# Reading an Interface, One Replacement at a Time

The target is the putative Se/S carrier protein-like domain-containing protein from the Terrabacteria group.

Target sequence: MLDGLFTFFASHHAIRADKTLRDAGMESALIAGPKELSPNCGTAVRFDFRERDRALALLATKHVEVDAVHPYTPRTDDWRERRPAWRRTRSR

Starting binder sequence: SNEEELDELSAEDLIRLIEVIIIRLEREPDNPHIVQELARAFERLEAKAAGGSEEIKRQVRELARPYRRVMRRFRRRRAEEARRRRAQ

Predicted structure:
Amino acid sequence: MLDGLFTFFASHHAIRADKTLRDAGMESALIAGPKELSPNCGTAVRFDFRERDRALALLATKHVEVDAVHPYTPRTDDWRERRPAWRRTRSR
Amino acid sequence: SNEEELDELSAEDLIRLIEVIIIRLEREPDNPHIVQELARAFERLEAKAAGGSEEIKRQVRELARPYRRVMRRFRRRRAEEARRRRAQ
């Protein structure tokens, strides 16, 4: 379960974090940063909170600066979790 | 530093970032800072896609439609607001 959240000071750190974790075999997801948790950047990364020590070590090797680490369990109907309609496969 | 940050991202990275920015703008459709962030990111994506693969160019074409839709909506809302303020 992706019950952790990394917040950042800039969007490119979020993108690189997401890529770094996925390239290492860890599941992650880019989301719109919750305002209360991510005041410095509108993009944040969900990850498995139990993996936080390993994730932070990996991000440090890639020089990705993290603002903060939070437990985070969004609701199933959270608008941040919706897949954009334009990314759906078209049907005939 | 914003230019340096965006220049470091690949086209694929920019596509993922823009998807998130569009979602943010859908929640805050009148926020000019989010619109500005989106426009800068999309401009950089177009520049990088010019030399990119056909798959990247296809993804940019797919992303261009929702991009133009949200930009037109923002401009329309701003024009409507300006008319309302003049009528007061």

Every structure here, and every statement about better or worse binding, is computed; nothing has been measured.

## Helix 2 across the target's sheet and tryptophans

Trial 1 makes three replacements in the binder: glutamine in place of Glu19, tyrosine in place of Arg24 and lysine in place of Glu37. Glu19, on helix 2, lies against the target's Trp86 and Arg87 and forms a salt bridge with Arg87. Arg24, further along that helix, covers target Ala32 and Gly42. Glu37, on helix 3, only grazes target Ser11. Together the changes are expected to hurt, so the working design stays as it was. Gln19 keeps its neighbors but has no charge to pair with Arg87, a plausible part of the cost. Tyr24 keeps Ala32 only, while Lys37 gains a hydrogen bond to Ser11.

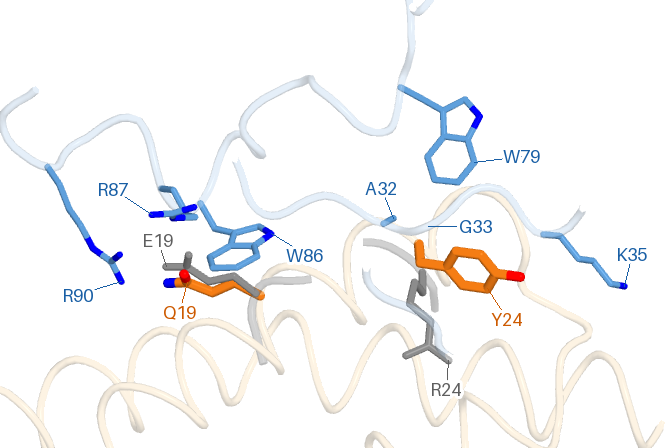
Glutamine in place of Glu19 and tyrosine in place of Arg24, with the old side chains gray, the new ones orange and target residues including Ala32, Trp86 and Arg87 blue. Here and below, any dashes link polar atoms that lie close in one sampled model; some don't hold up in repeat predictions, and the text doesn't count them.

Trial 2 puts arginine in place of Glu8 and threonine in place of Asp13. Glu8, on helix 1, lightly touches target Arg16; Asp13, near the start of helix 2, rests on target Ile15. The pair is expected to hurt badly, and the working design is kept. The model no longer places the binder reliably, so new contacts cannot be read. Both replacements remove negative charge near a basic part of the target, and Arg8 adds positive charge, which may explain the result.

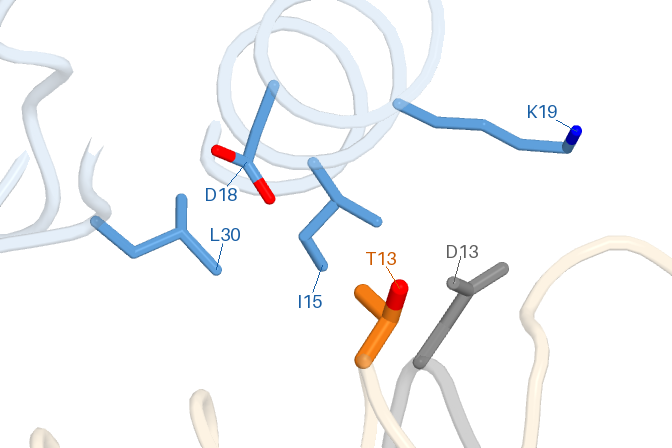
Threonine in place of Asp13, shown with target Ile15, Asp18, Lys19 and Leu30.

Trial 3 places tyrosine at two helix 2 positions, in place of Arg24 and Arg27. Arg24 covers target Ala32 and Gly42, and Arg27 lies against target Trp79. No real change is expected, and the working design is not updated. Both tyrosines hold the contacts of the arginines they replace, which probably accounts for the even result. Elsewhere, the binder's Asp13 pairs with target Lys19, Leu17 reaches Thr43 and Ile22 meets Trp86.

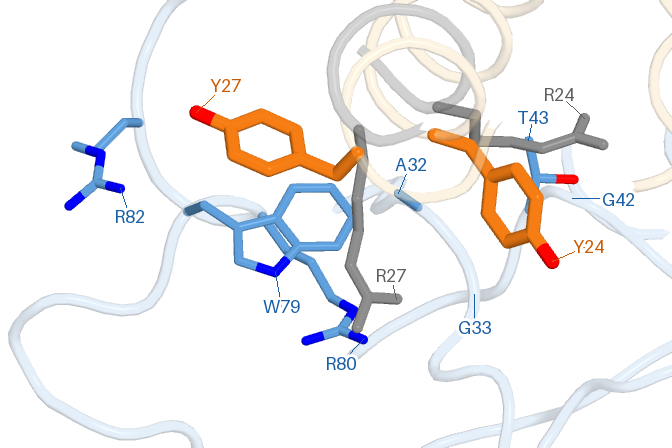
Tyrosine in place of both Arg24 and Arg27, near target Ala32, Gly42, Trp79 and Arg82.

Trial 4 brings two aromatic residues to helix 2: tryptophan in place of Asp13, which touches target Ile15, and tyrosine in place of Glu19, which pairs with target Arg87 and touches Trp86. A large loss is expected, leaving the working design unchanged. Again the binder has no reliable placement. Two acidic side chains have gone from a surface rich in positive charge, a likely contributor, though the trial cannot separate them.

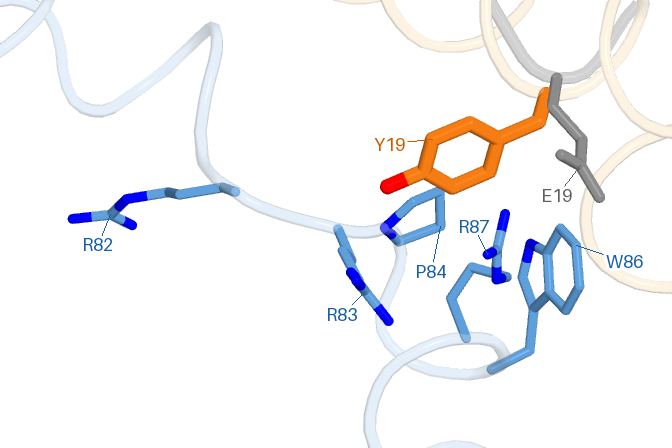
Tyrosine in place of Glu19, beside target Pro84, Trp86 and Arg87.

## Between helix 2 and the edge of helix 4

Trial 5 combines aspartate in place of Glu5, glutamine in place of Arg24, aspartate in place of Glu62 and isoleucine in place of Leu63. Glu5, on helix 1, touches target His12; Arg24 covers Ala32 and Gly42; Glu62, on helix 4, has no steady contact; its neighbor Leu63 rests on Trp86. The set is expected to hurt, and the working design stands. Asp5 adds a hydrogen bond to His12, and the side chain of Gln24 bonds to the backbone of Gly33 while touching Ala32 and Trp79. Ile63, however, only brushes Trp86, and that weaker nonpolar contact may matter. Gains by Leu17 at Thr43, Ile22 at Trp86 and Glu37 at Ser11 evidently do not compensate.

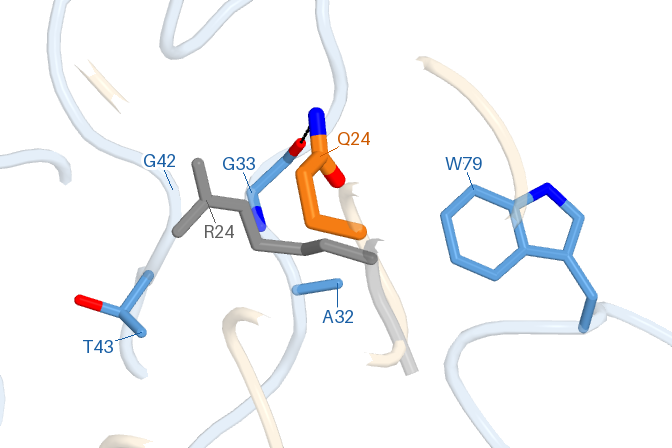
Glutamine in place of Arg24, among target Ala32, Gly33, Gly42 and Trp79.

Trial 6 introduces histidine in place of the binder's Arg16, isoleucine in place of Leu17 and lysine in place of Pro66. Arg16 forms a salt bridge with target Asp18 and touches Leu30, though it also sits near the like-charged Arg22. Leu17 rests on target Ile15, and Pro66, on helix 4, on Trp86. This too is expected to hurt; nothing is carried forward. The binder shifts on the target. His16 touches Leu30 and Pro84 without the Asp18 salt bridge, Ile17 touches Ile15 and Leu30, and Lys66 makes no steady contact. Glu19 also loses its pairing with Arg87, while Glu5 gains one with target Arg16. Lost charge pairing is a reasonable suspect.

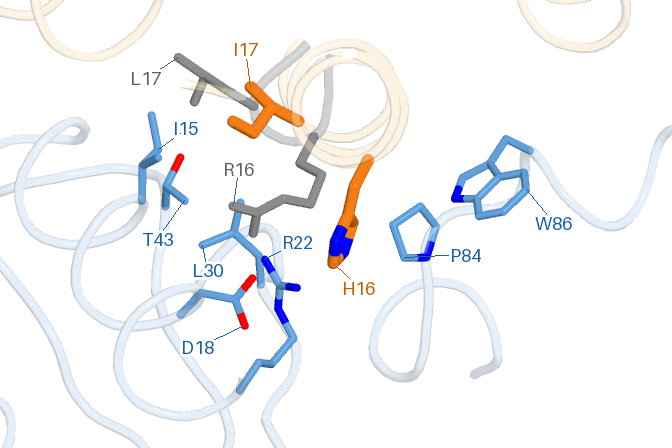
Histidine in place of Arg16 and isoleucine in place of Leu17, near target Ile15, Asp18, Leu30 and Pro84.

Trial 7 stays on helix 2, with glutamine in place of Leu17, leucine in place of Arg24 and phenylalanine in place of Arg27. The old residues touch, in turn, target Ile15, the Ala32–Gly42 patch and Trp79. The prediction is again a loss, and the working design remains. Gln17 touches Ser11 and Ile15, Leu24 adds Trp79 to its old contacts, and Phe27 keeps Trp79. Glu28 even gains a salt bridge with Arg80. A polar side chain against Ile15 may be part of the problem, but the contacts do not settle it.

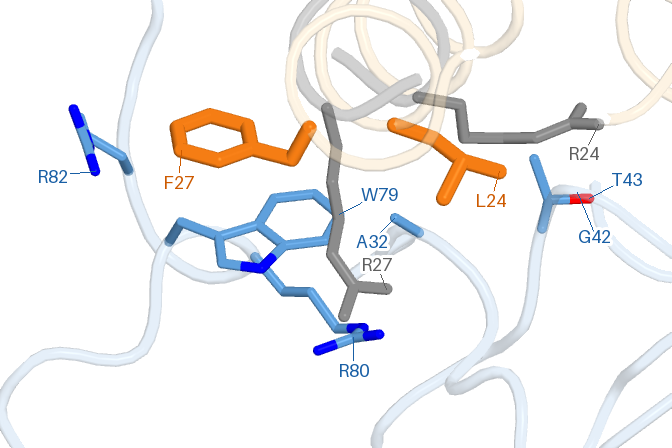
Leucine in place of Arg24 and phenylalanine in place of Arg27, with target Ala32, Gly42, Trp79 and Arg80.

Trial 8 repeats leucine in place of Arg24 and phenylalanine in place of Arg27, now with leucine in place of Glu19 and isoleucine in place of Leu63. Glu19 pairs with target Arg87, and Leu63 rests on Trp86; the two arginines cover the Ala32–Gly42 patch and Trp79. The combination is expected to hurt, so the working design does not move. Leu19 still touches Trp86 and Arg87 but cannot form a salt bridge, a likely cost. Leu24 and Phe27 hold their places, while Ile63 merely skims Trp86. New hydrogen bonds from Asn2 to His12 and Glu37 to Ser11 do not rescue it.

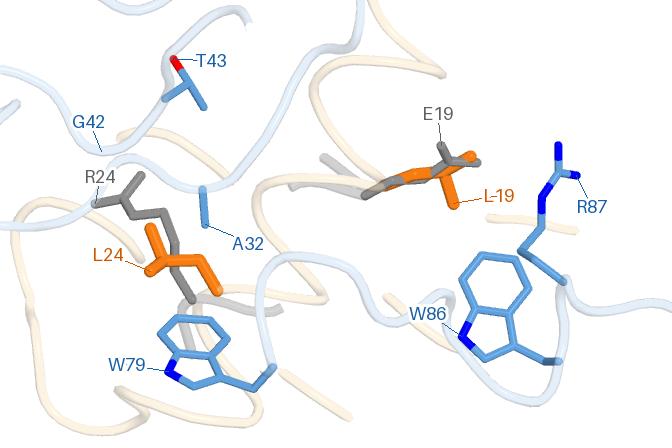
Leucine in place of Glu19 and of Arg24, near target Ala32, Gly42, Trp86 and Arg87.

## The strand face and the turn into helix 3

Trial 9 exchanges one branched nonpolar side chain for another at two sites: isoleucine in place of Val20 and valine in place of Ile34. Val20, on helix 2, covers target Leu30 and Ala32; Ile34, on helix 3, has no steady contact. The pair is expected to help greatly, and both replacements enter the working design. Ile20 now also reaches Ile31 and Thr43, and Val34 touches Asn40 and Gly42. Fuller nonpolar cover of the strands is a sensible explanation, though the two changes are not separated. Asp13 also pairs with Lys19, while Arg24 loses Ala32.

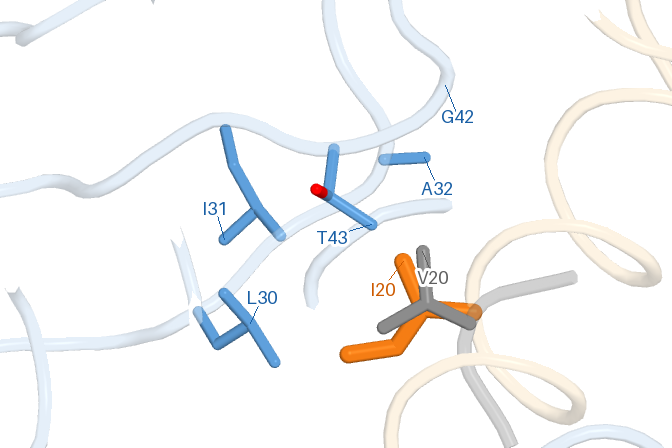
Isoleucine in place of Val20, against target Leu30, Ile31, Ala32 and Thr43.

Trial 10 puts glutamate in place of Asp13, asparagine in place of Arg27, proline in place of His33 and tyrosine in place of Glu81. Asp13 touches target Ile15 and pairs with Lys19. Arg27 lies on Trp79 but close to the like-charged Arg82. His33, at the start of helix 3, touches Asn40, and Glu81, on helix 4, touches nothing steadily. The set is expected to help, and all four are carried forward. Glu13 keeps Ile15 but not the Lys19 salt bridge; Asn27 keeps Trp79 without a positive charge near Arg82, which may help. Pro33 has only light contact with Pro39 and Asn40, and Tyr81 has none. Arg24 now touches Ala32 and Trp79.

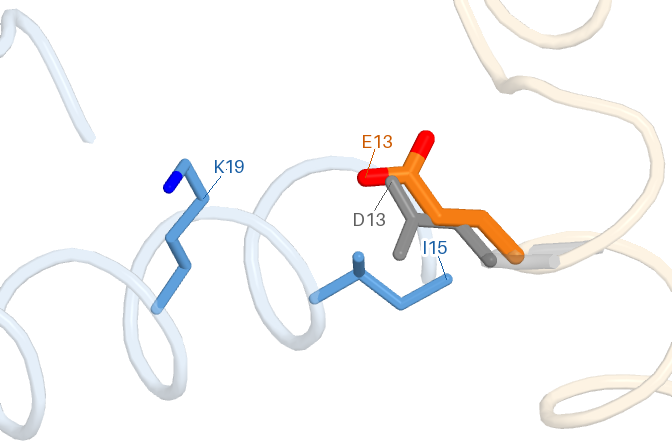
Glutamate in place of Asp13, beside target Ile15 and Lys19.

Trial 11 works mostly away from the target: isoleucine in place of Ala41 on helix 3, and glycine in place of Glu62 and valine in place of Met71 on helix 4. Ala41 and Met71 have no steady contact, whereas Glu62 now pairs with target Arg87. The changes are expected to help, and all three join the working design. Ile41 just reaches Ser11; Gly62 and Val71 touch nothing, and Gln59 loses its hydrogen bond to Arg87. Asn2 gains one to His12, Ile21 reaches Thr43, and Pro33 settles on Asn40. The contacts do not clearly explain the gain.

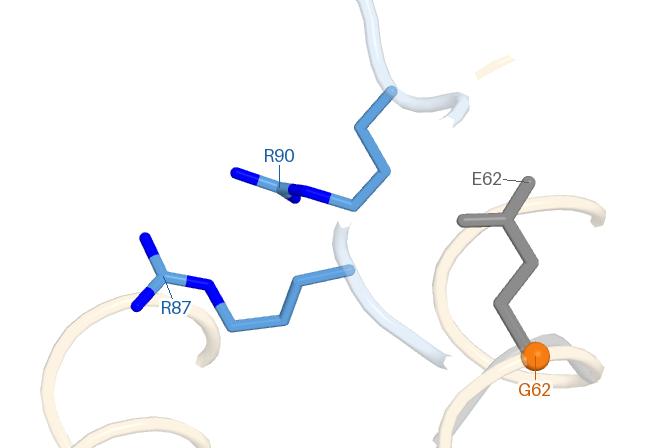
Glycine in place of Glu62, near target Arg87 and Arg90.

## The helix 1 end, helix 2 and its far loop

Trial 12 sets aspartate in place of Glu13, arginine in place of Leu17, phenylalanine in place of Ile22 and arginine in place of Glu28. Glu13 touches target Ile15, Leu17 touches Ser11 and Ile15, and Ile22 rests on Trp86. Glu28, in the loop after helix 2, touches Lys35 and Trp79 and pairs with Arg80. Together they are expected to hurt badly, and the working design is retained. No dependable placement survives. Arginine at 28 would bring positive charge towards Arg80, one plausible reason among several.

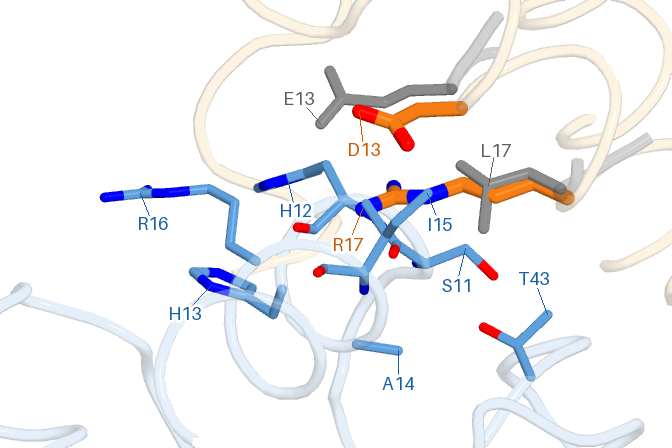
Aspartate in place of Glu13 and arginine in place of Leu17, laid onto the earlier design's pose near target Ser11, His12 and Ile15.

Trial 13 tries methionine in place of Glu26, tyrosine in place of Asn27 and leucine in place of Glu37. Glu26 contacts and hydrogen-bonds target Trp86, and Asn27 lies on Trp79. The side chain of Glu37 now hydrogen-bonds to the backbone of Ser11 and Gly42, with a further bond to Ser11. The expected effect is a large loss; the working design is unaltered. Tyr27 keeps Trp79 and adds a hydrogen bond to Arg82, but Met26 and Leu37 retain only faint contact. Neither of their side chains can hydrogen-bond as glutamate does, which probably contributes. Contacts at the helix 1 end also weaken: Asn2 loses its bond to His12 and Glu5 its salt bridge with Arg16.

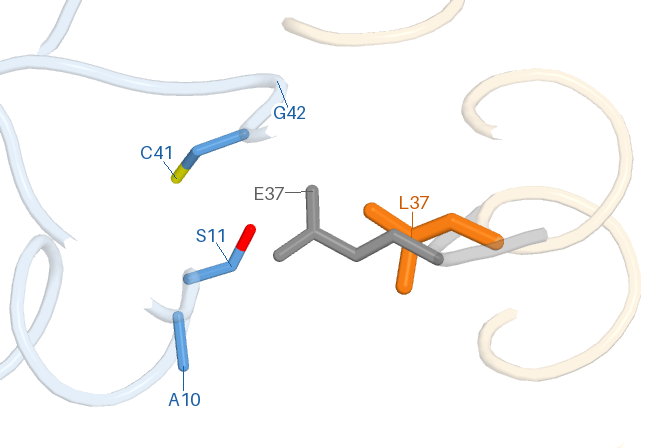
Leucine in place of Glu37, among target Ala10, Ser11, Cys41 and Gly42.

Trial 14 replaces Glu5 with alanine, Leu9 with methionine and Arg69 with glutamate. Glu5 touches target His12 and pairs with target Arg16; Leu9 touches His12 and Ile15; Arg69, on helix 4, grazes Trp86. The result is expected to be about even, and the working design is kept. Ala5 still touches His12, though without the salt bridge, and Met9 holds both of its neighbors, as suits another flexible nonpolar side chain. Glu69 touches nothing.

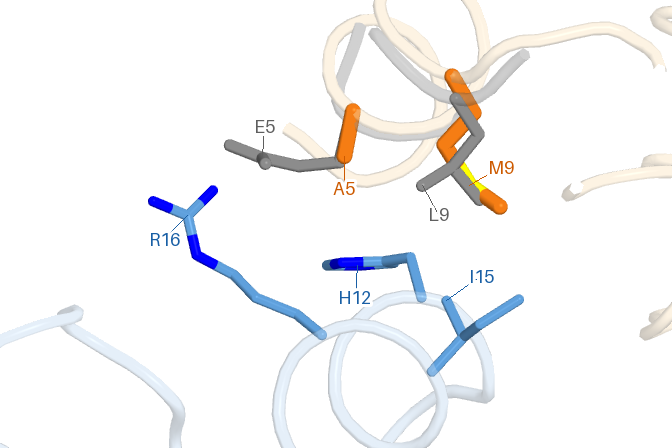
Alanine in place of Glu5 and methionine in place of Leu9, near target His12, Ile15 and Arg16.

## Helix 3 over Ser11 and Gly42

Trial 15 uses isoleucine in place of Asn31, serine in place of Glu37 and tyrosine in place of Pro66. Asn31, in the loop before helix 3, hydrogen-bonds through its side chain to the backbone of target Pro39. Glu37 holds Ser11 and Gly42, and Pro66 rests on Trp86. These changes are expected to hurt and are not carried forward. Ile31 touches Asn40 instead, Tyr66 keeps Trp86, and Ser37 has no steady contact. The shorter serine probably falls short of what glutamate reached. Ile22 and Ile23 also lose Trp86.

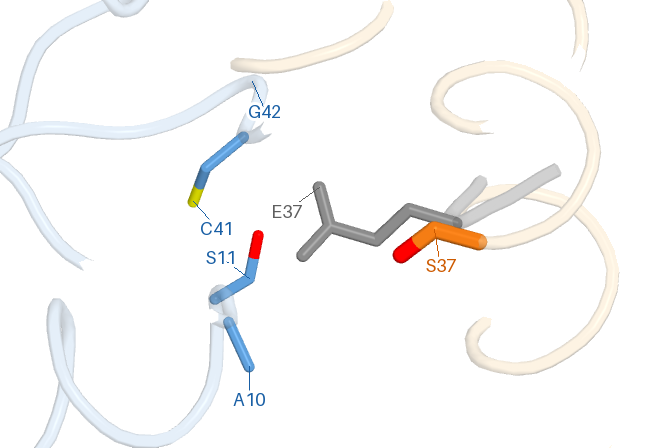
Serine in place of Glu37, with target Ala10, Ser11, Cys41 and Gly42.

Trial 16 has leucine in place of Ile21, isoleucine in place of Val34, lysine in place of Glu37 and serine in place of Glu55. Ile21 touches target Gly42 and Thr43, Val34 touches Gly42, Glu37 bonds to Ser11 and Gly42, and Glu55 is free of the target. Expect this set to hurt badly; the working design holds. Leu21 and Ile34 have only slight contact with Gly42, and Lys37 keeps a bond to Ser11 but none to the backbone. Looser cover around Gly42 may be to blame.

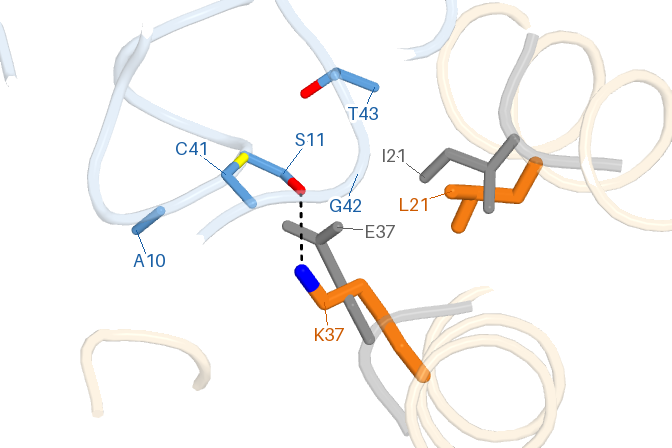
Leucine in place of Ile21 and lysine in place of Glu37, around target Ser11, Gly42 and Thr43.

Trial 17 brings phenylalanine in place of Ile20, threonine in place of Arg24 and arginine in place of Glu37. Ile20 covers target Leu30, Ile31, Ala32 and Thr43. Arg24 spans Ala32, Gly42 and Trp79, its side chain hydrogen-bonding to the backbone of Gly33, Ser38 and Cys41. Glu37 again bonds to Ser11 and Gly42. The set is expected to hurt badly, and the working design persists. The binder's placement becomes unreliable. Threonine is too short to span what arginine covers, a possible factor.

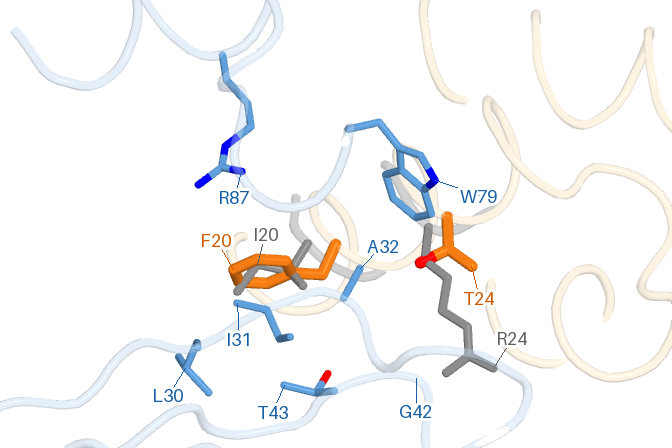
Phenylalanine in place of Ile20 and threonine in place of Arg24, near target Leu30, Ala32, Gly42 and Trp79.

Trial 18 returns valine in place of Ile20, with aspartate in place of Asn31, alanine in place of Val34 and glutamine in place of Glu37. The old residues cover the strands, bond to the backbone of target Pro39, touch Gly42, and bond to Ser11 and Gly42, respectively. A severe loss is expected, so the working design is not replaced. Val20 gives up Thr43, Asp31 pairs with Lys35 instead of bonding to Pro39, Ala34 touches nothing, and Gln37 keeps only a bond to Ser11. Smaller nonpolar side chains leave less cover, a likely part of the loss. Ile21 also comes away from Gly42 and Thr43.

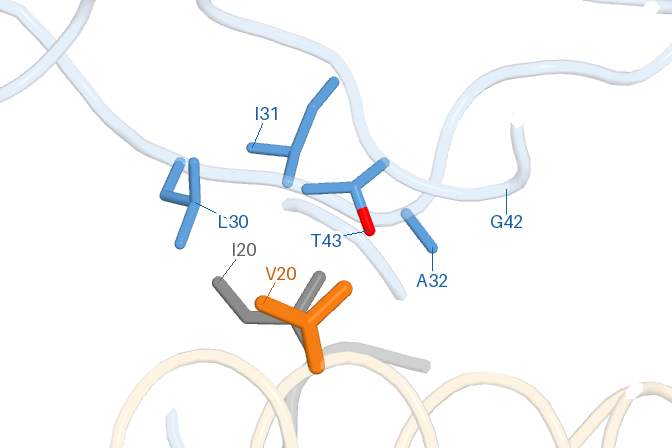
Valine in place of Ile20, against target Leu30, Ile31, Ala32 and Thr43.

The best design overall is the one formed in trial 11, with a large predicted improvement over the start.

Final binder sequence: SNEEELDELSAEELIRLIEIIIIRLENEPDNPPVVQELARIFERLEAKAAGGSEEIKRQVRGLARPYRRVVRRFRRRRAEYARRRRAQ

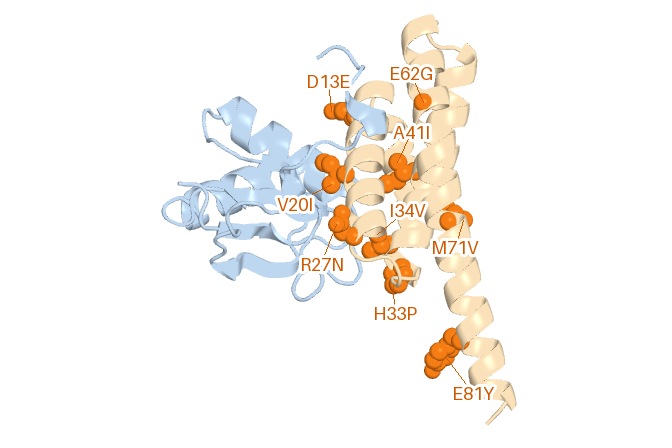
The whole final complex, with the target pale blue, the binder pale orange and the side chains that differ from the start shown as orange spheres.

## What this target wants from a binder

The predictions favor a nonpolar helix 2 against the target's strands. Isoleucine at 20 suits Leu30, Ile31, Ala32 and Thr43; both valine and phenylalanine there belong to sets expected to hurt. Leucine at 17 is the safe choice near Ile15, and isoleucine at 21 and valine at 34 suit the Gly42 region. Isoleucine at 22 and 23 and leucine at 63 serve the Trp86 side.

They also favor acids where the target is basic. Glutamate at 19 can pair with Arg87 and at 28 with Arg80. Glutamate at 37 is best kept for its bonds to Ser11 and Gly42: leucine, serine, lysine, arginine and glutamine all appear in sets expected to hurt, though never alone. The salt bridge from Glu5 looks dispensable.

Positive charge has its place: arginine at 16 pairs with Asp18, and arginine at 24 reaches the backbone around Gly33, Ser38 and Cys41. Tyrosine at 24 was tolerated early on, before that full network formed. Near Trp79, asparagine at 27 is the favored choice.

What to avoid, on these predictions, is giving up acids beside the target's arginines, adding positive charge near them, or thinning the nonpolar cover over the strands. Most replacements were tested together, so these are leanings, not isolated effects.